The target is a type II toxin-antitoxin system RelE/ParE family toxin from Gammaproteobacteria.

Target sequence: MEIKWLRKAIANIEAEFRYIAEEHPQAAERFINEVWRLTQLLKEQPAMGQEGRVPETRELILHNYPYIIPYRVRNNTIQVLRVFHSHRRTPTKW

Starting minibinder sequence: DEDDFDEDEEEIKEFKKEFSRLVELVKRNPNKLGEIKAEIERIKKRFQDSPDAEFGVVLLKILLFFLDRGAFTLERAKRFNKMLQ

Structure prediction before any mutation:
């Protein structure tokens, strides 16, 4: 099972990295590590995320970095939809 | 069946090889930041349209971010290379 990143998810990651790295470059590196590590686990356990707020999606929660990674499984592919800070309003669709 | 030399798997294997070669370039030429930057840009351009290397391309962009700010290190490049394994 493969991982595909929507372009908005990639843009989220880049923006969050830059935001954190301006003051805390080591924390920004840890953020990148955690995003990669948790999404790679989905290859073995596609259902490990909690049921998402948007129908047909699931969410990974990065507790130490309060980020949410919504994703869906479609066509034997894990599609990473977004990466956003948990204090942001979650839309009703992605 | 071996007909599935999955192009996605082949591309990510090639990306990993290029990233590892980048780390070796840095080890051998730590003060040649222009050459290091040029090599990062070359790899980024080669894989910028590969859906399977998109996260690896993000890591290359991050290395450029640090390089442009005088914060590029061999150790950071090595950690990123290890992460992609």
């Amino acid at each position: 099972m493969e991982i595909k990143w929507l372009r908005k998810a990639i843009a989220n990651i880049e923006a969050e990295f830059r935001y954190i790295a301006e003051e805390h470059p080591q924390a920004a590196e840890r953020f990148i590590n955690e995003v990669w590590r948790l999404t790679q686990l989905l290859k073995e356990q596609p259902a490990m995320g909690q049921e998402g707020r948007v129908p047909e999606t699931r969410e990974l929660i990065l507790h130490n970095y309060p980020y949410i990674i919504p994703y869906r499984v479609r066509n034997n592919t894990i599609q990473v939809l977004r990466v956003f800070h948990s204090h942001r309003r979650t839309p009703t669709k992605w | 069946d071996e007909d599935d030399f999955d192009e996605d798997e082949e591309e990510i294997k090639e990306f990993k090889k290029e990233f590892s070669r980048l780390v070796e370039l840095v080890k051998r030429n730590p003060n040649k930041l222009g050459e290091i930057k040029a090599e990062i840009e070359r790899i980024k351009k080669r894989f910028q349209d590969s859906p399977d290397a998109e996260f690896g391309v993000v890591l290359l962009k991050i290395l450029l971010f640090f390089l442009d700010r005088g914060a590029f290190t061999l150790e950071r490049a090595k950690r990123f290379n290890k992460m992609l394994q």

All structures and binding effects here are computed predictions, not measurements.

## Step 1

Per the model, binding after D6E, P51M and R76F moves sharply downward from the starting design, which remains the running best. Binder Arg76 forms a salt bridge with target Glu29, whereas phenylalanine only rests against it. The other two positions make little contact, so the lost charge pair is the likeliest cause.

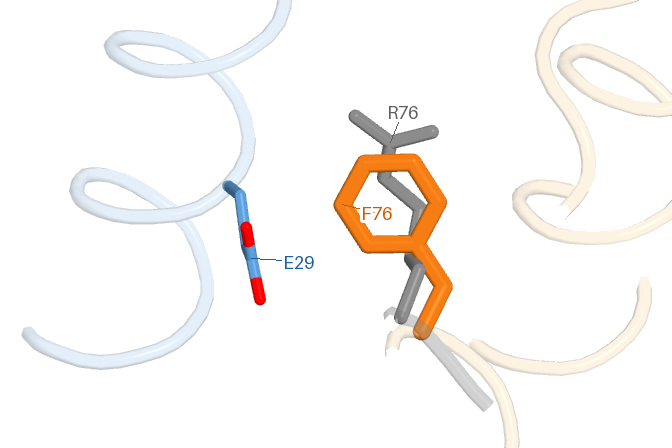
R76F beside target Glu29, with the old side chain gray, the new one orange and the target blue. The close-ups each come from a single predicted structure, whose polar contacts are dashed; only those that persist from model to model count as bonds in the text.

## Step 2

Given F55A, I62T, R69M and R79I, the model expects greatly diminished binding, and the set is dropped. Binder Phe55 and Ile62 normally cover a hydrophobic patch of target Trp5, Ile13, Phe17, Ile32 and Trp36, while the arginines pair with target Glu22 and Glu29. The variant cannot be placed reliably, so its contacts are unknown. Removing both bulk and charge plausibly leaves too little to hold it.

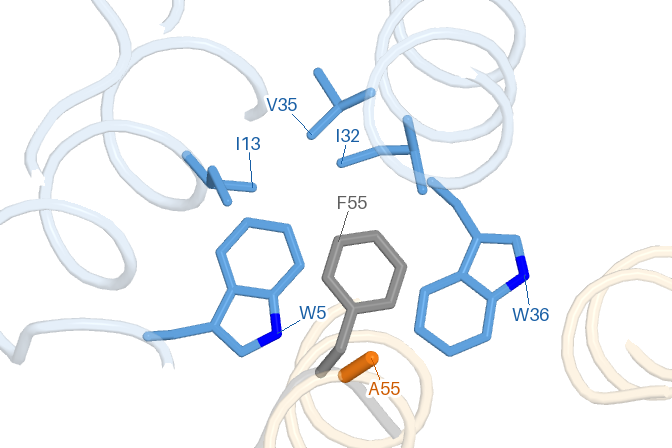
F55A laid onto the earlier pose, with target Trp5, Ile13, Ile32, Val35 and Trp36.

## Step 3

E54K, K61R, F80Y and M83A make a much worse predicted binder and are not kept. Binder Lys54 gains a hydrogen bond to the backbone of target Trp5, and Arg61 retains the bridge to target Glu14. Binder Tyr80 trades packing on target Glu29 for a hydrogen bond, while Ala83 no longer reaches target Asn33. The new polar bonds may not repay the lost packing.

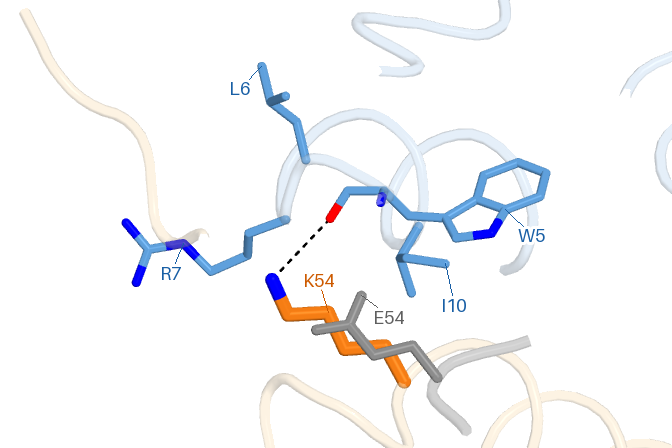
E54K with target Trp5, Leu6, Arg7 and Ile10.

## Step 4

The predicted consequence of F55L, I62S and R79K is greatly weakened binding, so the running best stands. Binder Leu55 retains target Trp36 but loses Trp5, Ile13 and Ile32, and binder Ser62 reaches only target Phe17. Since binder Lys79 preserves the bridge to target Glu29, the smaller side chains at 55 and 62 are the likelier problem.

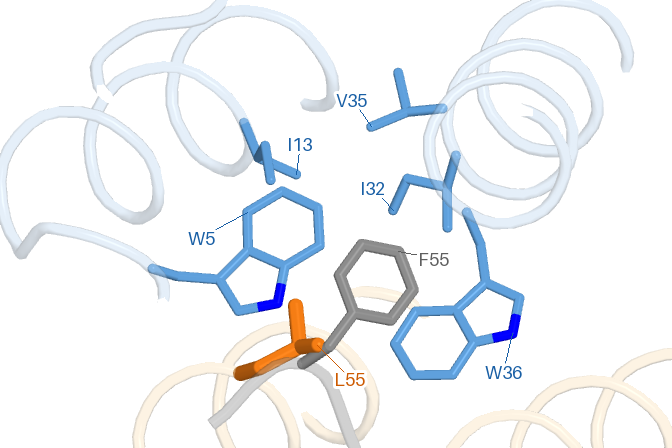
F55L with target Trp5, Ile13, Ile32, Val35 and Trp36.

## Step 5

For I12R, E54L and F55W, the computed effect on binding is favorable, and all three enter the running best. On the binder's third helix, Leu54 keeps target Ile10 and adds packing against Arg7. Binder Trp55 lies against target Trp5, Ile10, Ile13 and Trp36, while binder Arg12 has no stable partner. More nonpolar surface over this patch probably helps, though no substitution is tested alone.

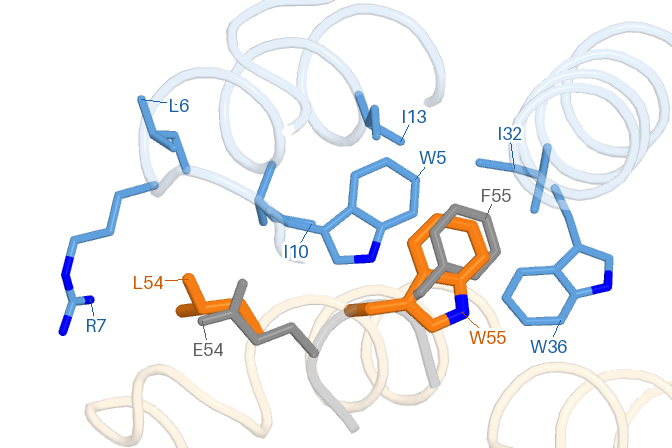
F55W and E54L with target Trp5, Arg7, Ile10, Ile13 and Trp36.

## Step 6

The D49N, R69K and R79N mutant is predicted to be roughly affinity-neutral and is not adopted. Binder position 49 bonds to target Arg7 through its backbone, which asparagine also does, and position 69 has no lasting contact in either design. Binder Asn79 exchanges the bridge to target Glu29 for a hydrogen bond to Asn33, suggesting that this bridge is replaceable.

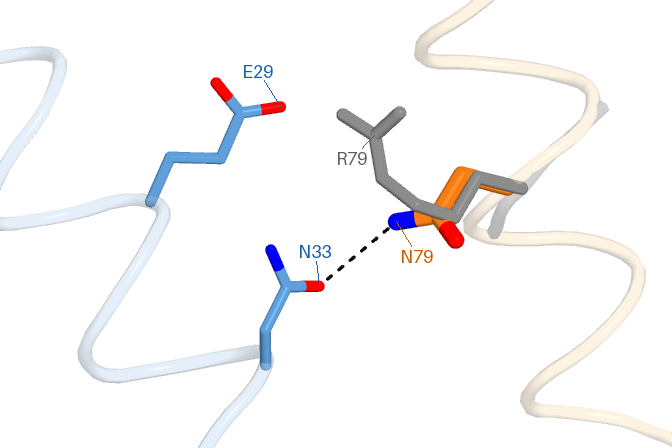
R79N with target Glu29 and Asn33.

## Step 7

After F5W, L59A and K61R, modelled binding falls far below the running best, and the set is discarded. The binder's new tryptophan spreads from target Lys4 onto Trp5, Leu6 and Gln79. Binder Ala59 loses a faint contact with target Ile32, and Arg61 keeps the bridge to target Glu14 but not the packing. These contacts do not readily explain so large a drop.

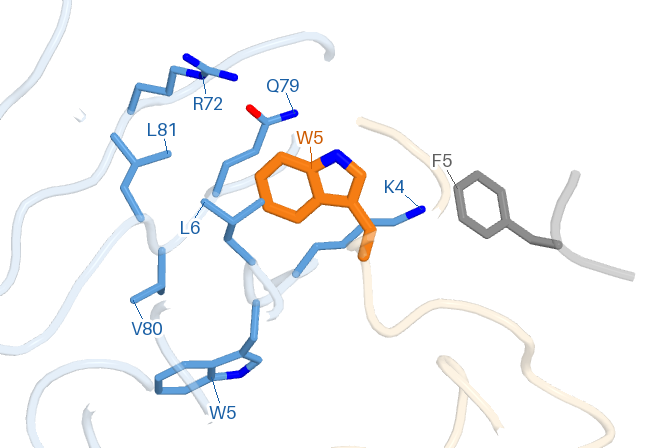
F5W with target Lys4, Trp5, Leu6 and Gln79, the old binder laid onto the new pose.

## Step 8

Given E7F, A53V and V58L, the model expects improved binding, and the set is carried forward. Binder Phe7, in the N-terminal loop, lies against target Glu2 and Lys4, where glutamate had no stable contact. Binder Leu58 extends beyond valine's contact with target Ile10 to Ile13 and Glu14, while binder Val53 stays off the target. Fuller packing and less negative charge near target Glu2 may both contribute.

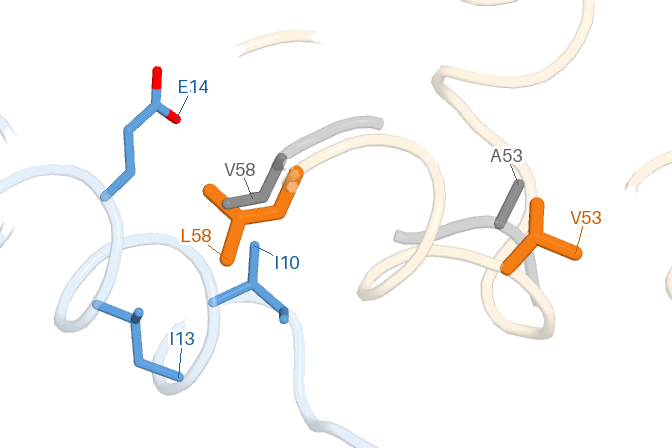
V58L and A53V with target Ile10, Ile13 and Glu14.

## Step 9

D6E, A71L, N81F and L84V give a better predicted binder, which becomes the running best. Binder Leu71 reaches from a loop to target Pro25, which alanine did not, and the other new residues at most graze the target. Elsewhere, binder Arg69 pairs with target Glu22, and binder Phe80 settles against target Glu29 and Ile32. The gain may reflect a closer fit across this region.

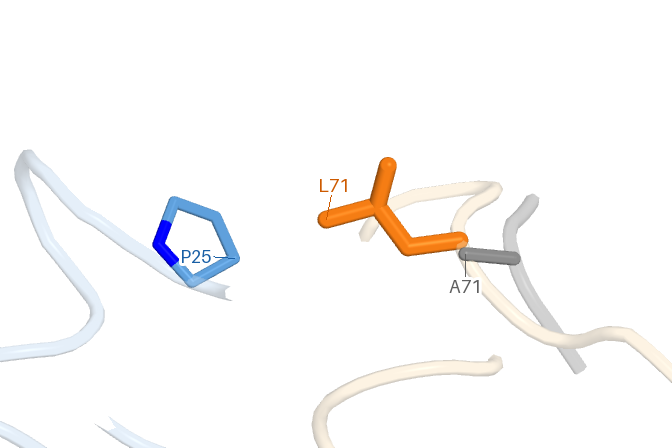
A71L with target Pro25.

## Step 10

The modelled consequence of D49H, L58R and F66Y is much weaker binding, and none is kept. Binder Arg58 gains a salt bridge to target Glu14 but loses Ile13, plausibly a poor trade that puts charge beside a hydrophobic patch. Binder His49 also loses the backbone bond to target Arg7, and Tyr66 only brushes target Phe17, so the cost may be shared.

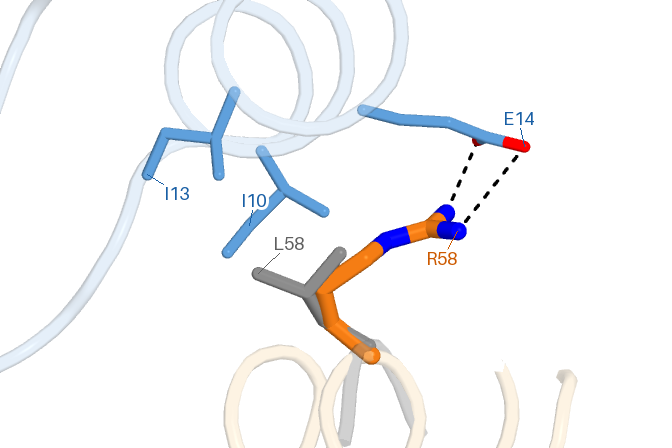
L58R with target Ile10, Ile13 and Glu14.

## Step 11

For F5T, P51R and L71R, the predicted effect on binding is about null, leaving the running best unchanged. Binder Thr5 keeps the backbone bond to target Lys4, and Arg71 still lies on target Pro25, presumably through its aliphatic stem. Binder Arg51 packs against target Arg7 despite their like charges, while binder Asp49 loses its bond there. These loop positions appear tolerant.

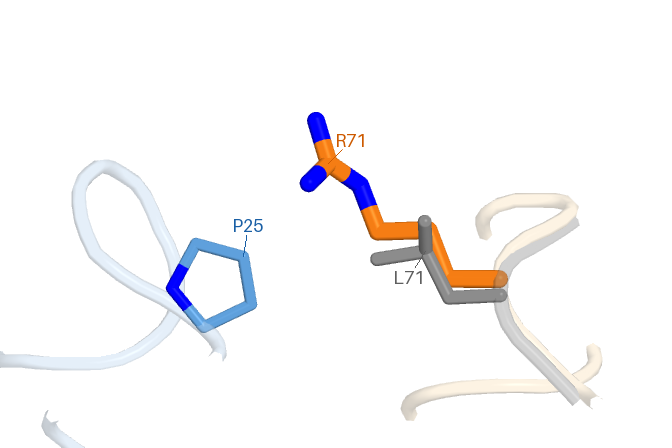
L71R with target Pro25.

## Step 12

Per the model, E6D, W55Y and R79Y move binding downward, so the running best stays. Binder Tyr55 keeps target Trp5 and Trp36 and adds Ile10, but gives up Ile32 and Val35. Binder Tyr79 replaces the bridge to target Glu29 with packing, and binder Asp6 is off the interface. As that bridge seemed replaceable in step 6, the smaller ring at 55 is the stronger suspect.

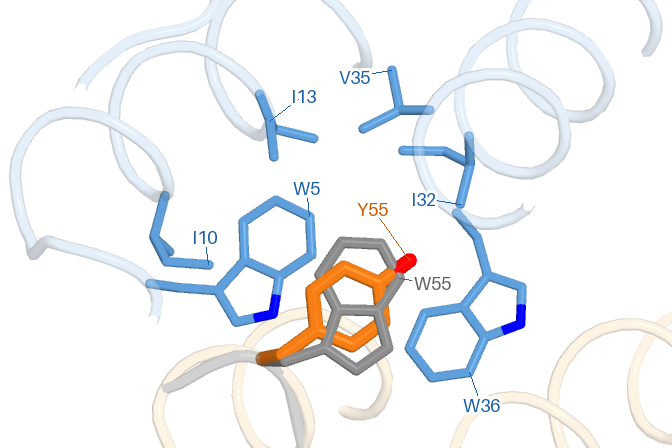
W55Y with target Trp5, Ile10, Ile32, Val35 and Trp36.

## Step 13

Given F65Y, R79G and F80L, the model expects essentially unaltered binding, and the set is not taken up. Binder Tyr65 stays on target Phe17 and Ala21, adding packing on Arg18 and a hydrogen bond to Glu22. Binder Gly79 loses the bridge to target Glu29, and Leu80 only grazes target Ile32. Gains and losses may cancel, or each may be small.

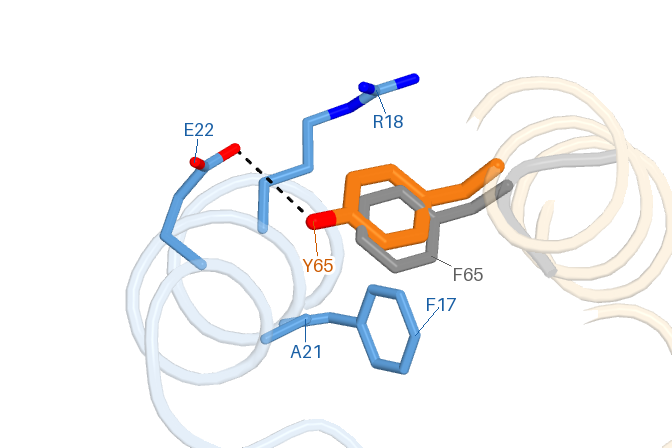
F65Y with target Phe17, Arg18, Ala21 and Glu22.

## Step 14

E9R, F65V and M83V yield a worse predicted binder and are dropped. Binder Arg9 turns a like-charge approach to target Glu2 into a salt bridge. However, binder Val65 loses target Ala21, and Val83 loses target Ile32 and Asn33. The short, branched valines probably surrender more than the new charge pair supplies.

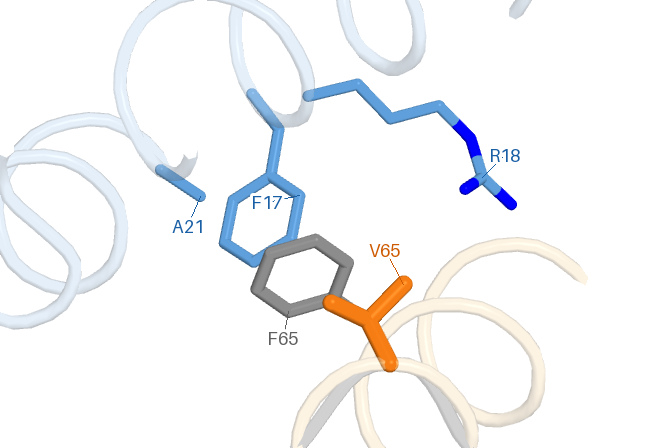
F65V with target Phe17, Arg18 and Ala21.

## Step 15

The expected consequence of R12N, K61H and I62F is weakened binding, and the running best holds. In that design, binder Arg12 and Lys61 form salt bridges with target Glu2 and Glu14. Asparagine loses the first, and histidine reduces the second to a hydrogen bond. Binder Phe62 meets target Phe17 and Ile32 just as isoleucine does, which points toward the lost charges, although binder Phe80 also slips off target Ile32.

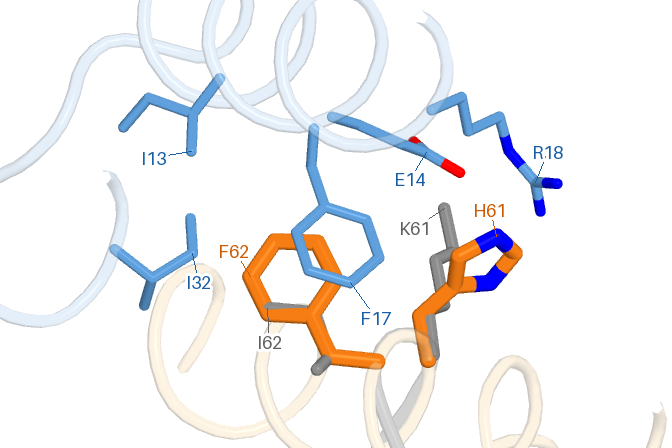
I62F and K61H with target Glu14, Phe17 and Ile32.

## Step 16

The W55Y, F65E and M83I mutant is predicted to be strongly affinity-reducing and is set aside. Binder Glu65 pairs with target Arg18 but leaves Phe17 and Ala21, and the bridge from binder Arg69 to target Glu22 disappears. Binder Tyr55 hydrogen-bonds to the backbone of target Ile32 but stops packing against it and Val35, while binder Ile83 retains only target Trp36. Again, polar gains seem not to cover lost hydrophobic contact.

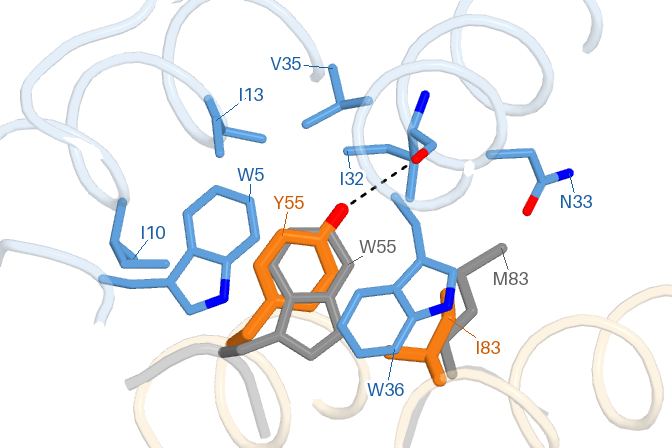
W55Y and M83I with target Trp5, Ile32, Asn33, Val35 and Trp36.

## Overall best design

The best design comes from step 9 and is predicted to bind far better than the start, with a confidently modelled interface. It carries D6E, E7F, I12R, A53V, E54L, F55W, V58L, A71L, N81F and L84V.

Final sequence: DEDDFEFDEEERKEFKKEFSRLVELVKRNPNKLGEIKAEIERIKKRFQDSPDVLWGVLLLKILLFFLDRGLFTLERAKRFFKMVQ

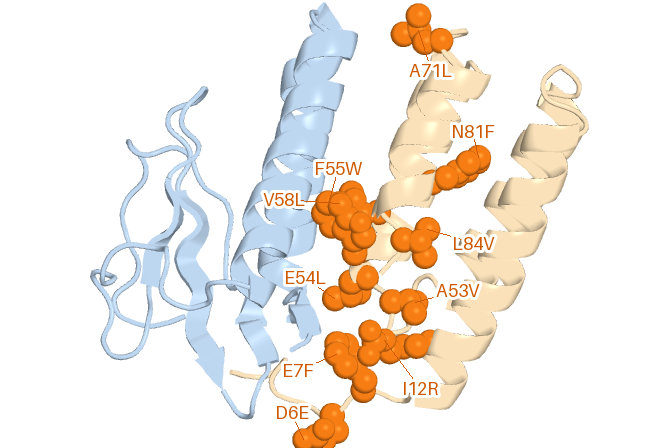
The final complex, with the target pale blue, the binder pale orange and side chains that differ from the start as orange spheres.

## What the target wants

The predictions favor broad hydrophobic coverage of target Trp5, Ile10, Ile13, Phe17, Ile32 and Trp36. The binder's third helix supplies most of it through Leu54, Trp55, Leu58, Ile62, Phe66 and an aromatic ring at 65, either phenylalanine or tyrosine. The long side chain of binder Met83 extends the coverage, and binder Phe7 and Leu71 add packing from the loops. Because substitutions come in groups, these individual preferences are inferences.

Around that patch, the predictions favor positive binder residues facing target glutamates: Lys61 at Glu14, Arg76 at Glu29 and possibly Arg12 at Glu2. Binder position 79 looks more forgiving, and 71 accepts arginine.

The changes to avoid, by these predictions, are smaller side chains at binder positions 55, 62, 65 and 83, charge at 58 or 65, and replacement of Lys61 or Arg76. A new salt bridge or hydrogen bond generally does not appear to make up for lost packing on the central patch.